The target is the C-terminal domain of a TetR-type transcriptional regulator from Bacillales. The site is a mostly helical surface where aromatic and aliphatic side chains lie among polar and charged ones, and the binder is a 64-residue miniprotein that meets it with two helices. None of these binders has been made or tested, so every structure and binding effect here is a prediction.

Target sequence: MNELRKLCASAAELDFKEGNVIWFKYFESNYLFFSTMLTSKGASAFRSKFLELVIEELKGEVNITEGKNQGLSKDVILTFFGSAIVGVVESYFTKGIPDPPHVAAEQLGILLDRNL

Starting binder: MDEEIEKAILEAMRNAIEEVRKNPGAADKGPVKSLVKLVYPYVPAGGPEMREVFKELLEVLRKS

Modelled complex:
């Protein structure tokens, strides 16, 4: 019984790629919104709100305190990965011709799988 | 409010409304729900169009 539960949890924890594709397609479809808000005079406030939402989503998708980062502070894990995700998203909007969403999502997903 | 910011917010909300109408499952996805949280602080400072489009966005999310 415990082995089946472990197997199910492991499978759920290993698939960031599908979620990232949905998010990067959303970013591509709303390129003007994100590029405007992230480069505007109010960008600091917008970035802080966006980071808050990314951390909230990260909490909801994986149990980040029971895997490869077991024993680390939950706040440290969330801040580290949340900030890294926001940094990658900002890079997506600052490139001249953005990568296709599946490429950007796959790269981010591999990084998250390797470290979460 | 800055006209460029208001235009960008309106476009994002209209895109989300269209997406939910085409694909009702999109309403349950994190990106669309997150848009509401990102734009709602700007709605009071916007014009009548901002309020009307925001109302429409909330309605399509409620019905989905």

At the start, the binder's first helix lies against target Phe33, Thr36, Met37 and Ser40. Its second helix runs from target Trp23 and Tyr26 toward Phe46 and Met37. Each trial makes one or more substitutions in the best design so far.

Trial 1. What does S34F do? Binder Ser34, on the second helix, rests against target Trp23.

Result: The modelled interface improves, and S34F is carried forward. The new ring keeps Trp23 and adds target Phe50 and Leu53, while binder Tyr42 picks up target Phe46. Phenylalanine probably fills a hydrophobic space that serine is too small and polar to use.

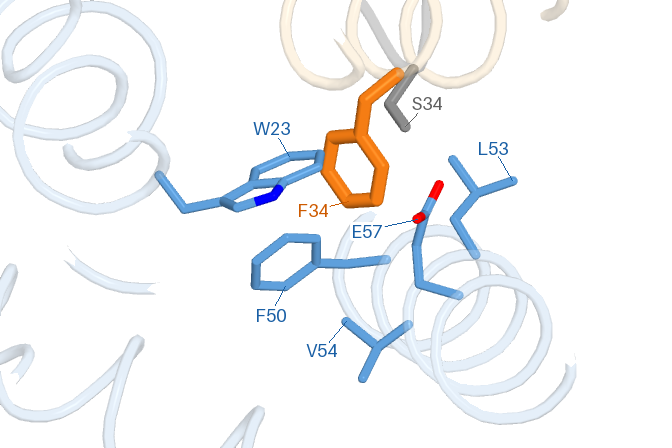
S34F, with the old side chain in gray, the new one in orange, and target Trp23, Phe50 and Leu53 among the residues in blue. Dashes in these pictures mark polar contacts in a single prediction; the text counts only contacts that most of the models share.

Trial 2. How do K37L and L38F fare together? On the binder's second helix, Lys37 touches target Leu53, and Leu38 sits among target Phe34, Phe46, Lys49, Phe50 and Leu53.

Result: A predicted loss. Leu37 still meets Leu53, but Phe38 gives up target Phe34, Phe50 and Leu53 while gaining Phe33. The flat ring may fit this pocket less well than leucine, though the two substitutions are not separated.

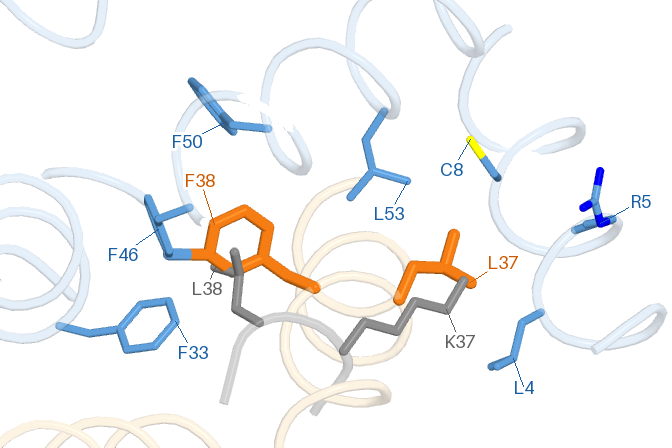
L38F and K37L, with target residues including Phe33, Phe46, Phe50 and Leu53.

Trial 3. What about I5L, G30L and F34S? Binder Ile5, on the first helix, contacts target Met37 and Ser40. Binder Gly30 grazes target Trp23, and binder Phe34 lies against Trp23, Phe50 and Leu53.

Result: The modelled interface deteriorates sharply. Leu30 reaches target Trp23 and Glu57, but Leu5 loses Ser40 and the restored serine only brushes Trp23 and Leu53. Given trial 1, removing the ring likely explains part of the damage.

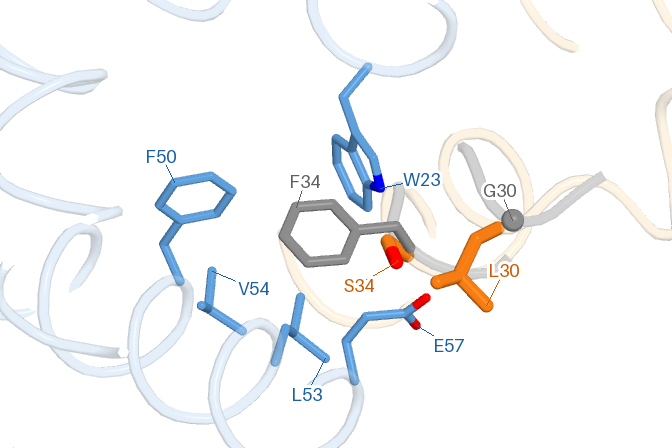
F34S and G30L, with target Trp23, Phe50, Leu53 and Glu57.

Trial 4. What follows from L38V and Y42N? Binder Leu38 occupies the target's phenylalanine-lined pocket, and Tyr42, one turn along, leans on target Met37 and Phe46.

Result: The pair brings a predicted loss. Val38 touches only target Phe33 and Phe46, and Asn42 makes no lasting contact. Both side chains are smaller, which probably leaves hydrophobic surface uncovered.

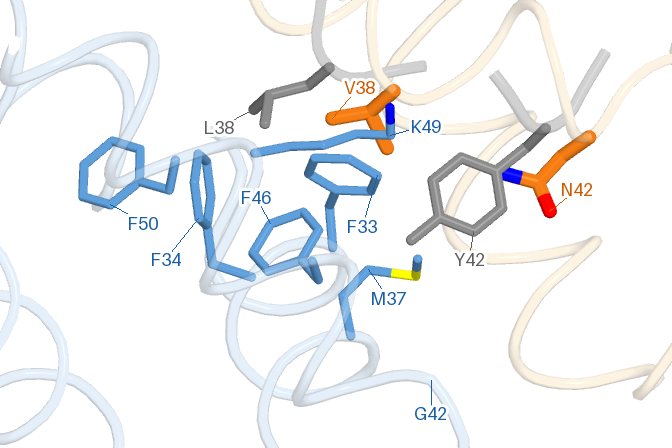
L38V and Y42N, with target Phe33, Met37, Phe46 and Phe50.

Trial 5. What happens with P31W and V39L? On the binder's second helix, Pro31 meets target Trp23 and Tyr26, and Val39 meets target Phe33.

Result: The modelled interface holds level, and neither substitution is kept. The binder shifts, Trp31 adds target Phe27 and Phe34, and Leu39 stays on Phe33. Binder Asp28 also gains a hydrogen bond to target Tyr26. The contacts do not explain why these additions bring no benefit.

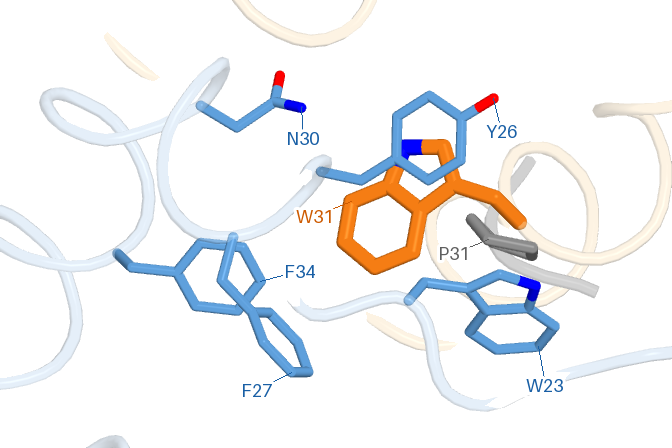
P31W, with the old binder laid onto the new pose, beside target Trp23, Tyr26, Phe27 and Phe34.

Trial 6. How does the binder respond to I9M, L35V and Y42F? Its Ile9 touches target Met37, its Leu35 touches target Phe33, and its Tyr42 touches target Met37 and Phe46.

Result: A large predicted loss. The binder can no longer be placed reliably, so there are no new contacts to read. All three replacements are hydrophobic, which suggests that hydrophobicity alone is not enough here.

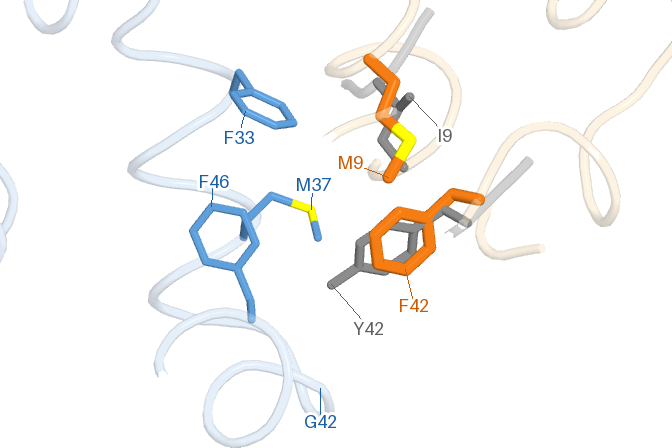
I9M and Y42F, with target Phe33, Met37 and Phe46.

Trial 7. What comes of I5L, L38I and P41N? Binder Ile5 lies on target Met37 and Ser40, binder Leu38 fills its pocket, and binder Pro41 skims target Lys49.

Result: The modelled interface deteriorates badly. Leu5 moves to target Thr36, Ile38 loses target Phe34 and Phe50, and Asn41 finds no stable partner. Isoleucine branches closer to the backbone than leucine and may fill the pocket less well, although any of the three could contribute.

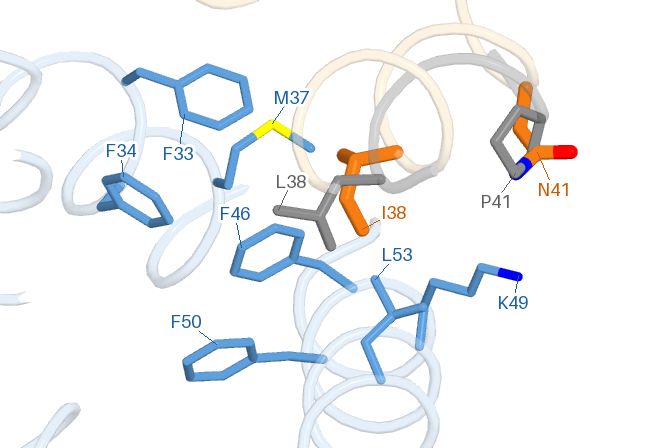
L38I and P41N, with target Phe34, Phe46, Lys49, Phe50 and Leu53.

Trial 8. What do A8F, Y40M and Y42I do? Binder Ala8, on the first helix, sits against target Phe33 and Thr36. Binder Tyr40 just reaches target Lys49, and binder Tyr42 covers target Met37 and Phe46.

Result: The predicted loss is large, and no dependable bound arrangement emerges. Crowding at position 8 or removal of the ring at 42 could be responsible, but there are no contacts to settle it.

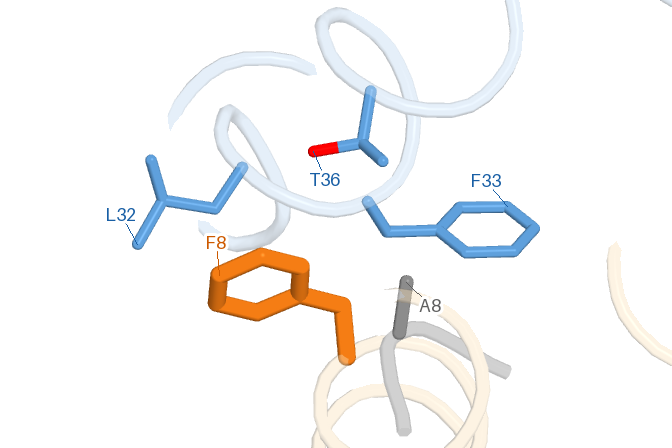
A8F, with target Leu32, Phe33 and Thr36.

Trial 9. What does P31L do alone? Binder Pro31 rests on target Trp23 and Tyr26.

Result: The prediction is essentially unchanged, so proline stays. Leucine touches the same two rings. Together with trial 5, this suggests that the position accepts several nonpolar shapes.

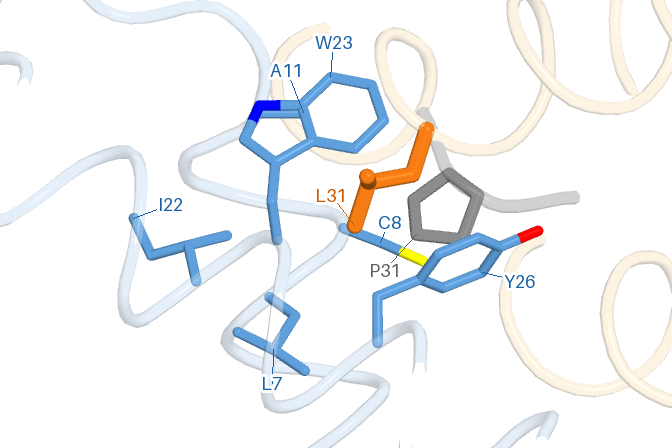
P31L, with target residues including Ile22, Trp23 and Tyr26.

Trial 10. How about A8Y and I9K? On the binder's first helix, Ala8 contacts target Phe33 and Thr36, and Ile9 contacts target Met37.

Result: The modelled interface deteriorates. Tyr8 adds target Leu32 and Lys9 adds Phe33, but binder Glu4 loses target Thr36 and binder Ile5 loses target Ser40. The bulky ring may lift that end of the helix, and lysine's charge may be costly beside nonpolar residues.

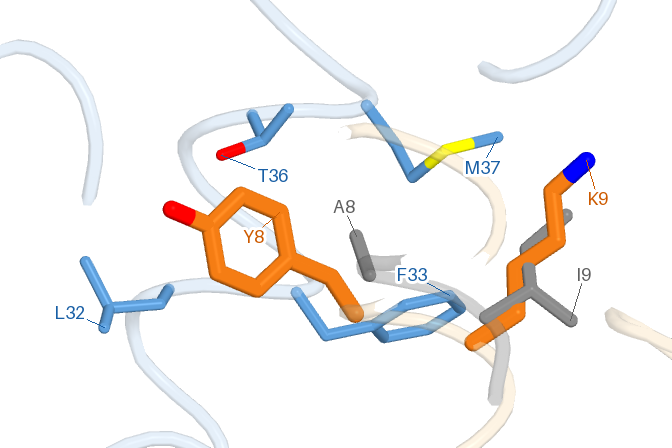
A8Y and I9K, with target Leu32, Phe33, Thr36 and Met37.

Trial 11. What is the effect of E4R, P31L and L35M? Binder Glu4 touches target Thr36, binder Pro31 touches target Trp23 and Tyr26, and binder Leu35 touches target Phe33.

Result: A predicted gain, and all three join the best design so far. The binder shifts, with Met35 spanning target Tyr26, Asn30, Phe33 and Phe34. Leu31 keeps both rings and makes a backbone hydrogen bond to Tyr26, while Arg4 only grazes target Thr36 and Ser40. Flexible methionine plausibly fits well among the aromatics, but the gain belongs to the set, since only P31L has been tried alone.

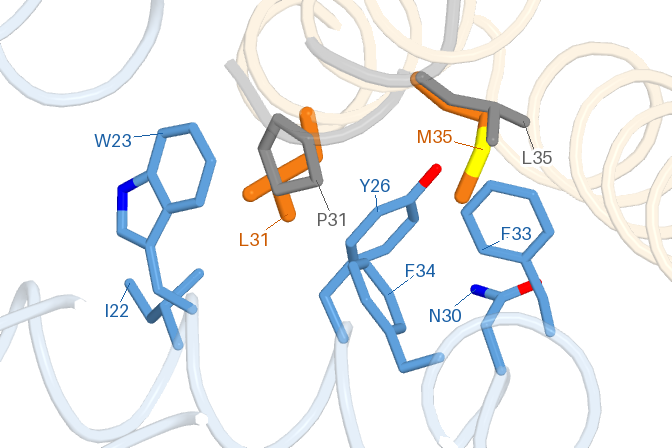
P31L and L35M, with target Trp23, Tyr26, Asn30, Phe33 and Phe34.

Trial 12. Where do G30N, L38Q and V39P lead? Binder Gly30 has no regular partner, binder Leu38 now contacts target Phe33, Phe34, Phe46, Phe50 and Leu53, and binder Val39 touches Phe33.

Result: The modelled interface deteriorates severely, leaving the binder's placement uncertain. Glutamine would put a polar amide in an oily pocket and proline could disrupt the helix, so either is a plausible cause.

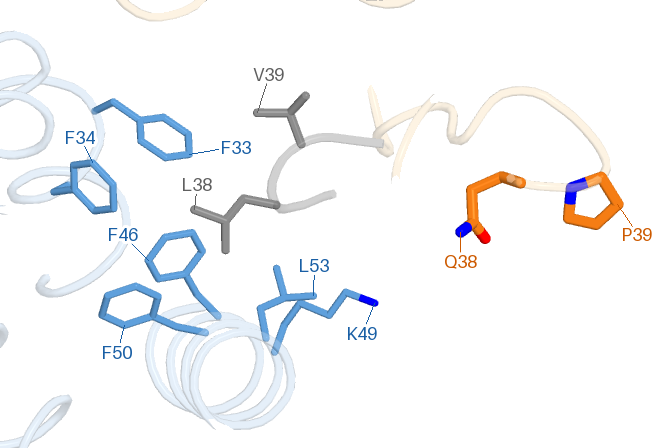
L38Q and V39P, with the variant laid onto the earlier design's pose, beside target Phe33, Phe34, Phe46 and Phe50.

Trial 13. What happens with I5L and K37I? Binder Ile5 meets target Met37 and Ser40, and binder Lys37 lies along target Leu53.

Result: There is a large predicted loss. The binder shifts, Leu5 keeps only Met37, Ile37 adds target Lys49, and binder Tyr42 loses target Phe46. This is the third steep drop involving I5L, which makes it a suspect, although it has company each time.

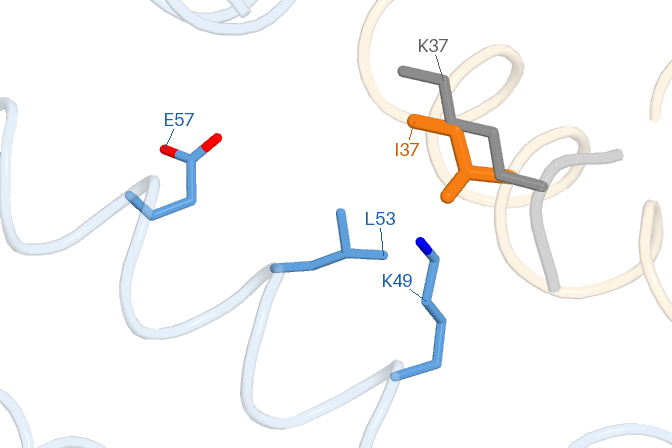
K37I, with target Lys49, Leu53 and Glu57.

Trial 14. What does A27V do? Binder Ala27 sits in the loop between the two helices, without a consistent target contact.

Result: No appreciable predicted change, and alanine stays. Valine makes no lasting contact either, probably because the position is too far from the target.

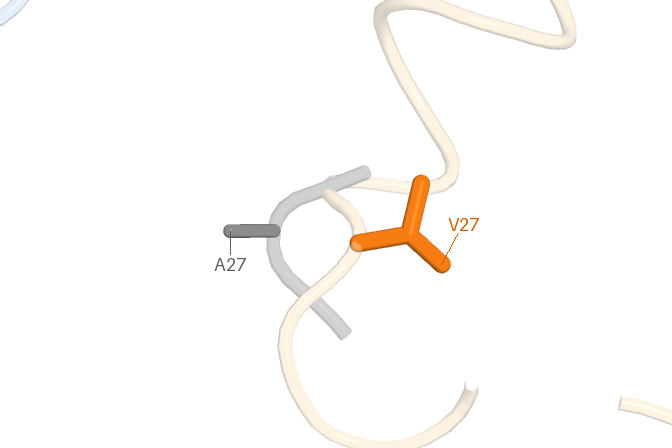
A27V, with the old binder laid onto the new pose and no target residue close enough to draw.

Trial 15. How do A16N and G30H fare? Binder Ala16 is on the first helix and Gly30 on the second, and neither has a consistent target contact.

Result: The modelled interface improves, and both substitutions are kept. Asn16 lies against target Tyr26 and hydrogen bonds to it and to target Asn30. His30 contacts target Trp23 and Glu57, with a hydrogen bond to the latter. Both appear to engage polar groups at the rim of the hydrophobic patch, though their separate shares are unknown.

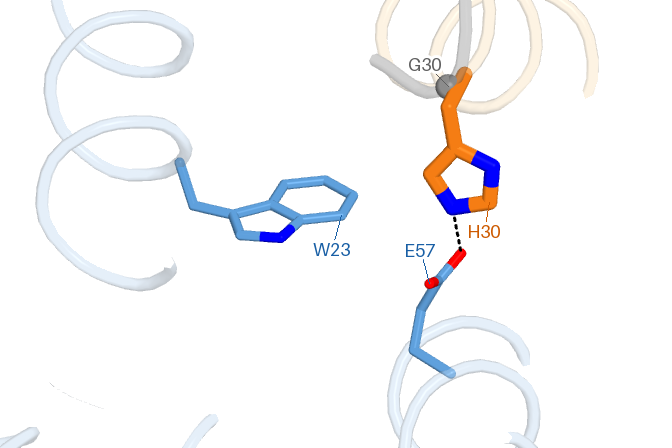
G30H, with target Trp23 and Glu57.

Trial 16. What about I5V, A26D and K37R? Binder Ile5 touches target Met37 and Ser40, and Ala26 in the binder's loop has no regular partner. Binder Lys37 lies on target Leu53 and now forms a salt bridge with target Glu56.

Result: The modelled interface is about as good as before, and the set is not kept. Arg37 preserves both of lysine's interactions, as its similar length and charge would suggest, and Asp26 stays unengaged. Val5 loses Ser40, so losing that contact is unlikely by itself to explain the I5L trials.

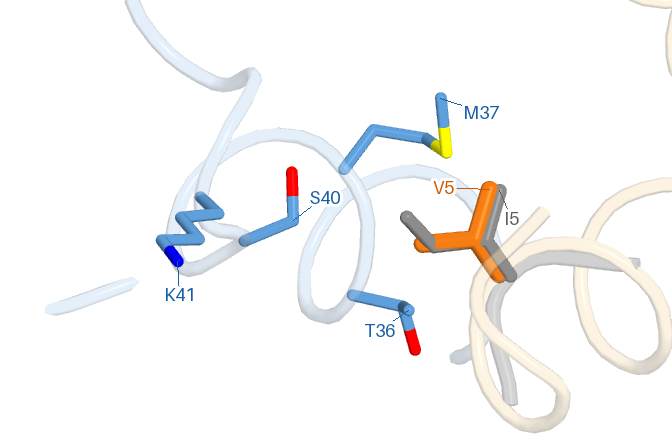
I5V, with target Thr36, Met37, Ser40 and Lys41.

Trial 17. What comes of A27V, K33R and K37R? Binder Ala27 and Lys33 have no lasting target contacts, while binder Lys37 engages target Leu53 and Glu56.

Result: Neither a predicted gain nor a loss, and none is carried forward. Val27 and Arg33 find no stable partners, and Arg37 again keeps the packing and the salt bridge, so the target likely sees much the same surface.

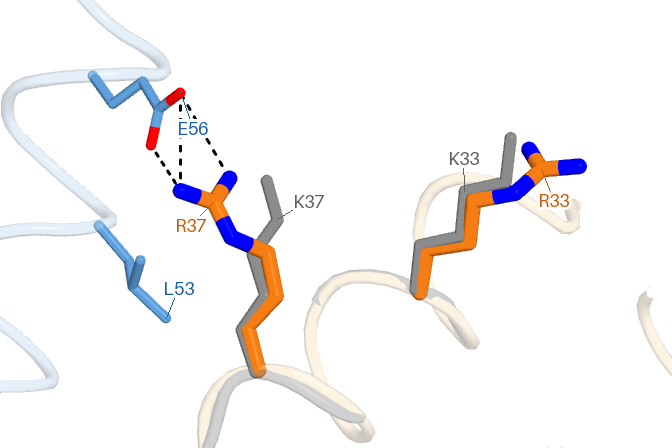
K37R and K33R, with target Leu53 and Glu56.

The best design overall comes from trial 15 and carries E4R, A16N, G30H, P31L, S34F and L35M. It shows a large predicted gain over the start, and its interface is modelled with confidence.

Final binder: MDERIEKAILEAMRNNIEEVRKNPGAADKHLVKFMVKLVYPYVPAGGPEMREVFKELLEVLRKS

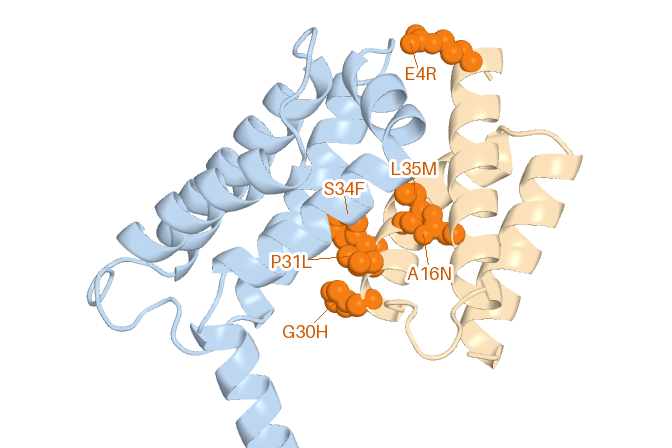
The whole final complex, with the target in pale blue, the binder in pale orange, and side chains that differ from the start as orange spheres.

So what does this target want from a binder? The predictions favor a closely fitted hydrophobic face on the binder's second helix. Binder Phe34, the only gain traced to a single substitution, covers target Trp23, Phe50 and Leu53. Binder Leu38 sits in the target's phenylalanine cluster, with Met35, Val39 and Tyr42 extending the face across target Tyr26, Phe33, Met37 and Phe46. On the binder's first helix, the favored design keeps small alanines at 8 and 12 and isoleucines at 5 and 9, with valine tolerated at 5.

Around that core, the predictions favor polar partners: binder Asn16 for target Tyr26 and Asn30, binder His30 for target Glu57, and lysine or arginine at binder position 37 for target Glu56. Binder position 31 accepts several nonpolar side chains, and the loop substitutions at 26 and 27 make little difference.

The changes to avoid in the binder are replacing Leu38 or Tyr42, putting a large ring at 8, leucine at 5, or an aliphatic residue at 37. Each was tried only alongside other substitutions, so individual blame is uncertain, but every trial containing one ends in a predicted loss.